Target, an MD-2-related lipid-recognition domain-containing protein from the 50 kb inversion clade: MSCGDHFHATSTKMATHSSTTLYFSFCLTLITFTLSSFHAQAGFHAPHPSFRYCDTNAAYAVKVKGVEILPDPVERGVPFTFKIPAYTPEPIQSGDLIYEISYVGVEGPPAIFLHDLCEETPCPVPAGNFMLVHTELLPPYTPPGTYDVKLTFKDHKEKLLTCITFPFKIGATSAI

Starting design, a 68-residue minibinder: SRERREALRLFEEGSMVLAISFRSYARLLQRHGGLLSEGQKRAAREAMAEIRRSHAELKRAYAEFLAQ

Structure prediction before any mutation:
């Protein structure tokens, strides 16, 4: 029997499991199954709803909605991208993004990357939703493993707009 | 300006080299320390301390440059 209960297994993420109405509307579900089988995007957890603010008690003006890392895991010697959807209540004329990247499990100095906000999103940023897009290339000798990123976002007057941390993985496979 | 962007790239590259080098020494001591003499272990630890100092100096210079 697939996993104690087929219905149970199928409802692990989609639903609350255990719904006794599992056979409702089964009629056309086969077609919708193919469309809704995007959940079978197969263990593609968005691996990063798990960012954290650097100070959970701070009232950061910019609200981060998530972090997407492409590819995931990152491949050595291949460019990768952080996509960071966010919201600002006030326009942002310009600013700086400071990325500090550390290897998890070894205390040591981080690699530091400074990027102009306006290279990662069109400026000025109007109030509302926007997207930061950061592309980087790590040397092919970068050790594989889990890394922690601290992103500090400041406007042109040095006001701290937000600070987040999130992990990313560098896979053992080398592009060449 | 072009000069400013190049200076920032050099700061970034320097920080990356320091970070990777520190980790390499740390992993050498942690995983393969048994292959090293006591003098070689001490030299590796001294290199790591120097890397920390250089990184702190680089970070401070970087912050001062940005504040201009």
């Amino acid at each position: 029997m697939s996993c104690g209960d087929h219905f149970h297994a199928t409802s692990t993420k989609m639903a609350t499991h255990s719904s006794t109405t599992l056979y409702f509307s089964f009629c056309l579900t086969l077609i919708t199954f193919t469309l809704s089988s995007f959940h079978a995007q197969a263990g593609f957890h968005a691996p990063h709803p798990s960012f954290r603010y650097c100070d959970t008690n701070a009232a950061y003006a910019v609200k981060v909605k998530g972090v997407e890392i492409l590819p995931d895991p990152v491949e050595r010697g291949v460019p990768f991208t952080f996509k960071i959807p966010a919201y600002t209540p006030e326009p942002i004329q310009s600013g700086d993004l400071i990325y500090e990247i550390s290897y998890v499990g070894v205390e040591g100095p981080p690699a530091i990357f400074l990027h102009d906000l306006c290279e990662e999103t069109p400026c000025p940023v109007p109030a509302g939703n926007f997207m930061l897009v950061h592309t980087e290339l790590l040397p092919p000798y970068t050790p594989p493993g889990t890394y922690d990123v601290k992103l500090t976002f400041k406007d042109h007057k040095e006001k701290l707009l937000t600070c987040i941390t999130f992990p990313f993985k560098i896979g053992a496979t080398s592009a060449i | 300006s072009r000069e400013r962007r190049e200076a920032l790239r050099l700061f970034e590259e320097g920080s990356m080299v320091l970070a990777i080098s520190f980790r390499s020494y740390a992993r050498l001591l942690q995983r393969h320390g048994g292959l090293l003499s006591e003098g070689q272990k001490r030299a590796a630890r001294e290199a790591m301390a120097e890397i920390r100092r250089s990184h702190a100096e680089l970070k401070r210079a970087y912050a001062e440059f940005l504040a201009q």

The site centred on a target loop, G105 to P110, and the strand that follows it, A111 to H115. Beside them lay Y103 and a second loop carrying P139, Y141 and P143. Helix 1 of the binder ran across this surface, with L8 near target L114 and A26 near target V106, while helix 2 added contacts along P109 to L114. Residues numbered 100 or above here belong to the target, and lower numbers belong to the binder. All structures and effects on binding came from computation, so they are plausible estimates rather than measurements.

F22->L was a probable impairment to binding. In the starting design, F22 on helix 1 lay against G108 and P109 of the target loop. The leucine variant could not be placed on the target with confidence, so its contacts were unknown. A flat ring may suit a glycine-proline surface better than a branched side chain does. The starting design remained the running best.

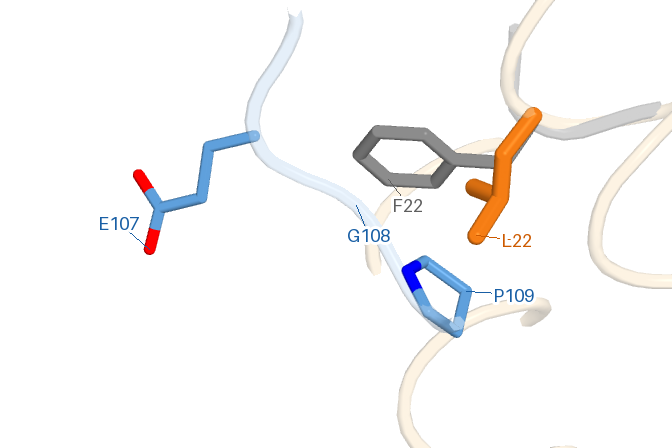
F22->L laid onto the earlier design's pose, with the old side chain in gray, the new one in orange and target E107, G108 and P109 in blue. The close-ups each come from a single predicted structure, whose polar contacts are dashed; the discussion ignores those that don't recur across predictions.

Introducing R23->I was predicted to raise binding by a large margin. Arginine at this helix 1 position had rested on target Y103 and P143, and isoleucine kept both partners. Further along the helix, binder Q30 gained a hydrogen bond to the backbone of target G105. The tyrosine and proline rings form a largely nonpolar patch, which probably preferred a compact hydrophobic residue to a long, flexible, charged one. The edit was carried forward.

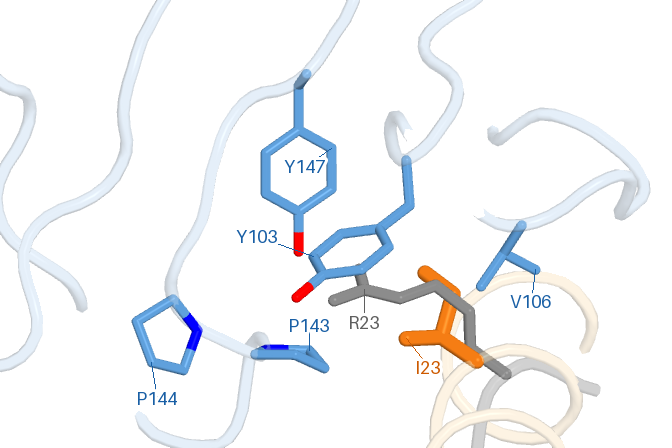
R23->I among target Y103, V106, P143, P144 and Y147.

The binder bearing R27->L was expected to stick to the target better than the running best. One turn beyond position 23, R27 had touched target Y103 and P143 and made a hydrogen bond to Y103. Leucine kept only the nonpolar contact with Y103, so the contacts alone did not explain the gain. Possibly the hydrogen bond had been worth less than the cost of holding an arginine still and partly out of water. This variant, with I23 and L27, became the running best.

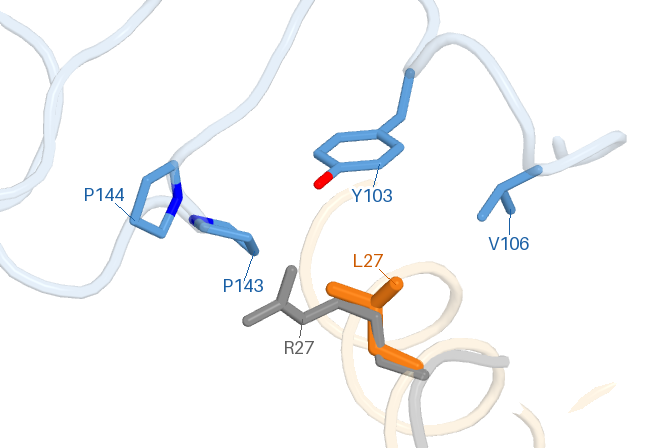
R27->L beside target Y103, V106, P143 and P144.

Against the running best, A19->L likely lost on binding. A19 sat in the middle of the contact face of helix 1, its methyl group against target P110 and A111. Leucine touched only A111, and the contacts around it rearranged: binder S15 and M16 picked up A111 and I20 reached P143, while M16 left P139. The larger side chain probably did not fit where the helix passed so close to the target. Alanine was kept.

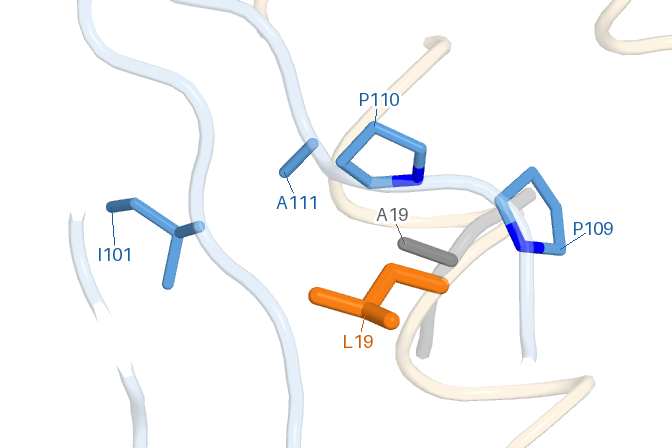
A19->L with target I101, P109, P110 and A111.

M16->G came out as a probable wash for binding. In the running best, M16 on helix 1 leaned on target P139, whereas glycine only grazed A111. Binder I20 gained a contact with target P143, which may have offset the loss. Since even glycine, usually unfavorable in a helix, was tolerated, the methionine seemed to contribute little. The edit was not carried forward.

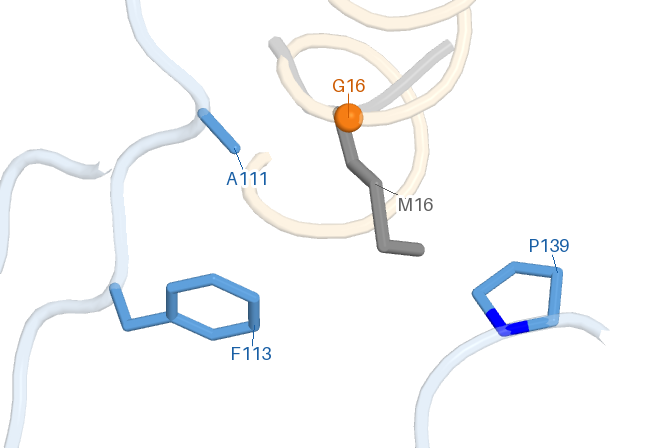
M16->G near target A111, F113 and P139.

Introducing I23->V was predicted to leave binding intact. Valine met target Y103 and P143 as isoleucine had, although binder Y62 lost its contact with target L114. Both side chains are nonpolar and branch at the beta carbon, and the patch apparently did not need isoleucine's extra carbon. The running best kept I23.

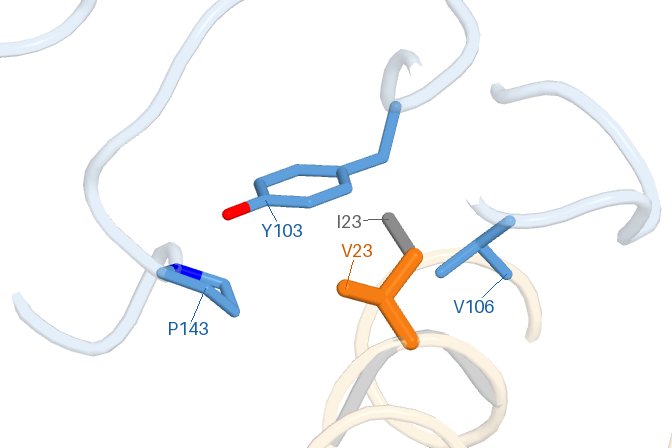
I23->V by target Y103, V106 and P143, with the old binder laid onto the new pose.

As modelled, the binder bearing H55->Y held the target about as well as the running best. From helix 2, H55 lay against target P109 and P110 and formed a hydrogen bond to the P110 backbone. Tyrosine did the same, as might be expected of another ring with a polar group. The pose shifted, however, and binder F22, K59 and Y62 lost contact with target E107, I112 and L114, respectively. Those losses carried no clear net cost, and H55 stayed.

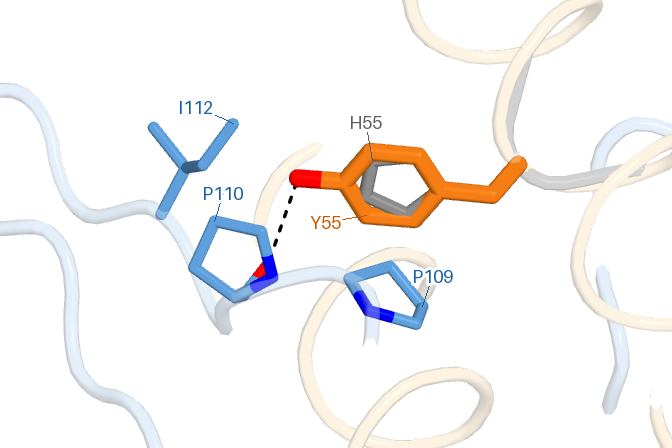
H55->Y by target P109, P110 and I112, with the old binder laid onto the new pose.

A19->I likely lost to the running best on binding. Isoleucine retained alanine's contacts with target P110 and A111 and added P109, but the binder moved on the target. Binder S15 lost its hydrogen bond to the I112 backbone, F22 came off E107, and H55 no longer rested on P110. As with leucine, extra bulk at position 19 appeared to disturb the surrounding interface, even though this side chain itself touched more of the target. The edit was dropped.

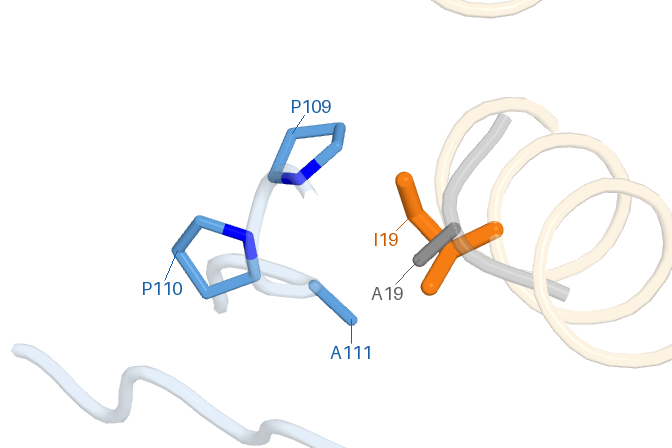
A19->I against target P109, P110 and A111.

F22->I was a probable impairment to binding, and a large one. In the running best, the F22 ring spanned the target loop across V106, E107, G108 and P109. Isoleucine reached only P109, and on helix 2, H55 lost its packing against P110 and Y62 against L114. Together with the leucine variant, this suggested that being hydrophobic was not enough at position 22, and that the loop called for the reach and flat face of a ring. F22 was retained.

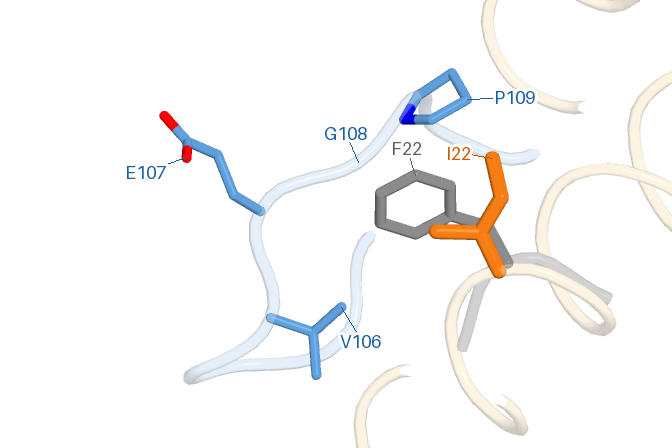
F22->I along target V106, E107, G108 and P109.

Introducing L8->Y left predicted binding about where it was. L8, near the start of helix 1, had touched target L114 at one end of the site. Tyrosine found no consistent partner on the target, which implied that the leucine-to-leucine contact had been worth little. The running best was unchanged.

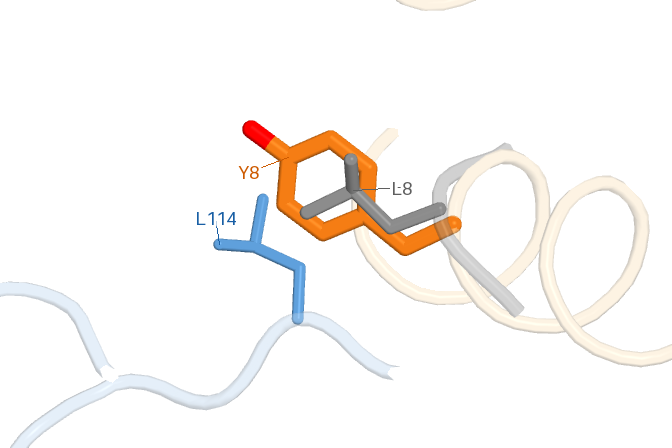
L8->Y near target L114.

The binder bearing F22->Y was expected to stick about as well as the running best. Tyrosine covered target V106, G108 and P109 as phenylalanine had, and at E107 it replaced a packing contact with a hydrogen bond to the backbone. This supported the idea that the ring was what mattered here. The new bond brought no evident benefit, perhaps because both partners had to give up water to form it. F22 stayed.

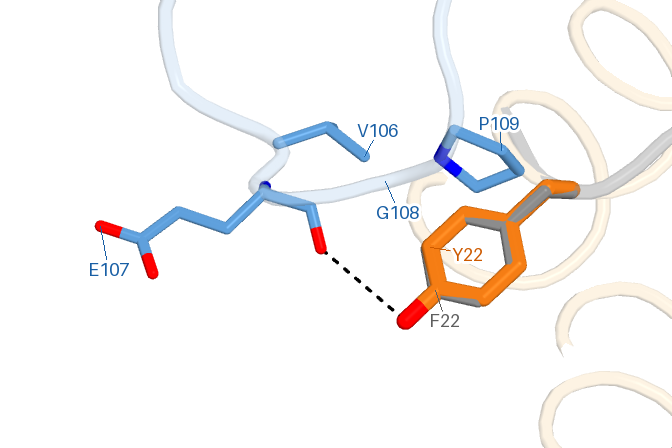
F22->Y along target V106, E107, G108 and P109.

Against the running best, L8->V likely tied on binding. The shorter valine only brushed target L114, which leucine had reached fully. As with tyrosine, weakening this nonpolar contact seemed to cost little. The edit was not kept.

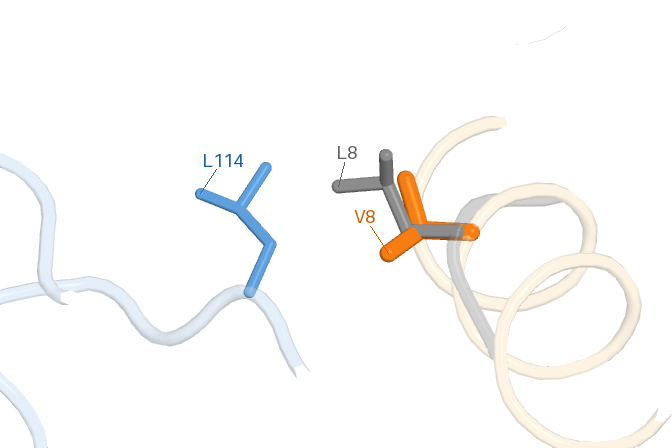
L8->V near target L114.

A19->G probably impaired binding. Without the methyl group, position 19 lost its contacts with target P110 and A111 and just skimmed P109. Binder E12 also came close to target E136, bringing two negative charges together. The empty space, that repulsion and the flexibility of glycine could each have contributed. With leucine and isoleucine also ranked lower, alanine looked like the best-fitting size, and it was kept.

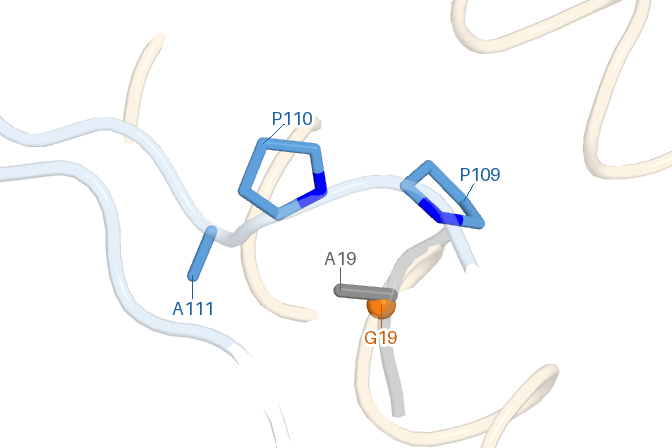
A19->G against target P109, P110 and A111.

Introducing R5->S was computed to leave binding intact. R5, near the binder's N-terminus, made only glancing contact with target E119, and serine made no lasting contact at all. Opposite charges that meet loosely in water often contribute little, which may be why removing one went unnoticed. The running best kept R5.

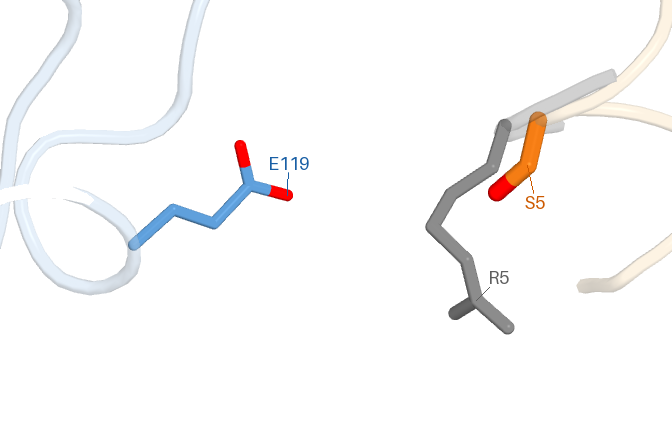
R5->S near target E119.

The binder bearing L8->K was predicted to stick to the target better than the running best. Lysine lay against target L114 as leucine had, and also formed a hydrogen bond to its backbone. Binder F11 gained contacts with target I112 and L114, while binder L66 came off L114. Lysine carries an amine at the end of a long hydrocarbon stem, so it could offer the strand a polar partner while keeping the nonpolar contact, a combination that leucine, valine and tyrosine had not shown. That and the new F11 contacts plausibly accounted for the gain. K8 joined I23 and L27 in the running best.

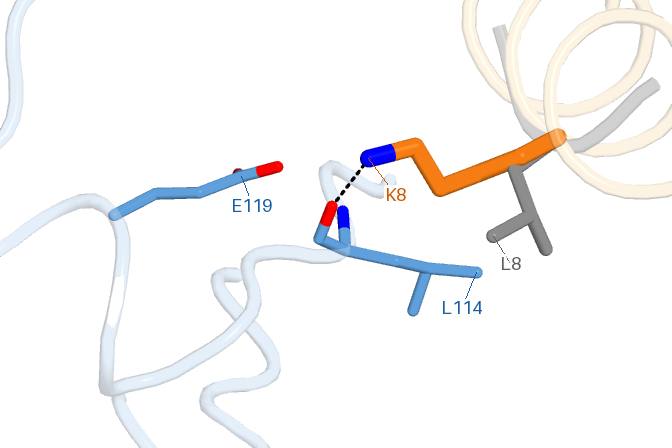
L8->K with target L114 and E119.

Against this running best, S15->Q likely lost on binding. S15, one turn before A19, sat against target I112 and made a hydrogen bond to its backbone. Glutamine lost that bond and made only faint contact with P110, A111 and I112. On helix 2, H55 lost its packing against P110 and K59 against I112. Glutamine was probably too long to place its polar group in a gap that suited serine's hydroxyl. S15 was kept.

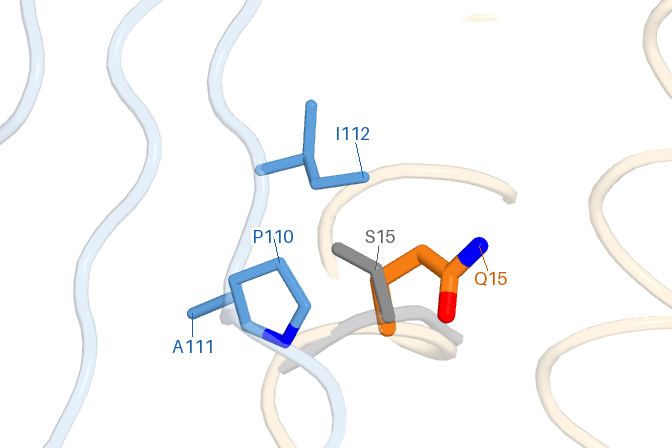
S15->Q beside target P110, A111 and I112.

E12->N was a probable wash for binding. E12 on helix 1 rested on target F113 and formed a hydrogen bond to the backbone of L114. Asparagine preserved both interactions and added packing against L114, while binder K8 lost its own hydrogen bond to that residue. The gain and loss may have cancelled, or the K8 bond may have been only part of lysine's benefit. The edit was not carried forward.

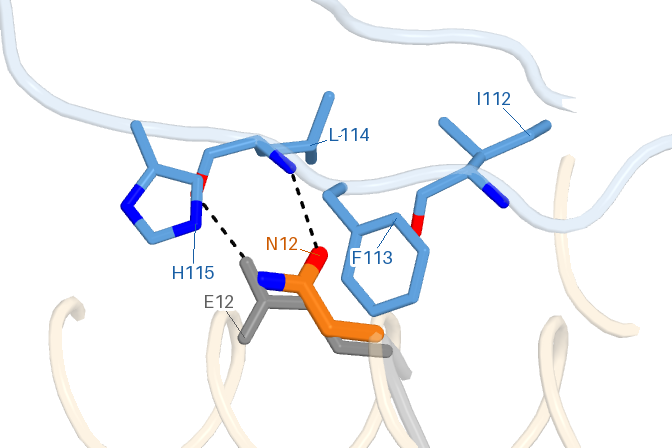
E12->N along target I112, F113, L114 and H115.

Introducing E12->Q was predicted to leave binding much the same. Glutamine kept glutamate's contact with target F113 and its hydrogen bond to the L114 backbone, and it also leaned on L114. With both neutral amides matching the acid, position 12 seemed to work through hydrogen bonding to the strand, with no need for a negative charge. E12 stayed.

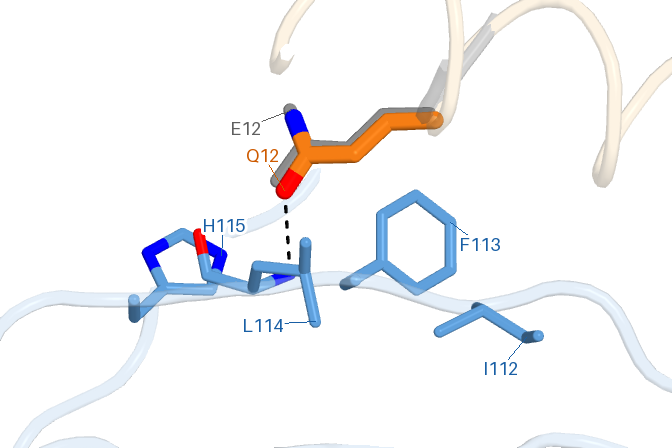
E12->Q along target I112, F113, L114 and H115.

The best design overall combined R23->I, R27->L and L8->K. It ranked far above the start in predicted binding, and its interface was modelled with confidence.

Final design: SRERREAKRLFEEGSMVLAISFISYALLLQRHGGLLSEGQKRAAREAMAEIRRSHAELKRAYAEFLAQ

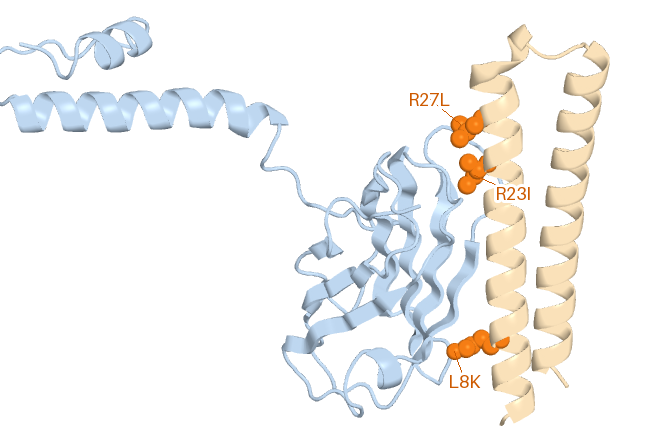
The whole final complex, with the target in pale blue, the binder in pale orange and the side chains that differ from the start as orange spheres.

Against this target, the predictions favored a helix that was nonpolar where it met Y103 and P143, small in the middle, and polar along the target strand. At the Y103 and P143 patch, aliphatic side chains did better than arginine: isoleucine or valine at binder position 23, where the largest gain came, and leucine at 27. Over the target loop from V106 to P109, they favored an aromatic ring at 22, either phenylalanine or tyrosine. In the middle, they favored alanine at 19 against P110 and A111, and serine at 15 bonded to the I112 backbone. At target L114, they favored lysine at 8 and accepted glutamate, glutamine or asparagine at 12, each able to reach the backbone with a hydrogen bond.

Binder positions 5, 16 and 55 each tolerated the one substitution tried. The changes to avoid, by these predictions, were trading the ring at 22 for leucine or isoleucine, lengthening S15 to glutamine, and either enlarging A19 to a bulky aliphatic residue or cutting it back to glycine.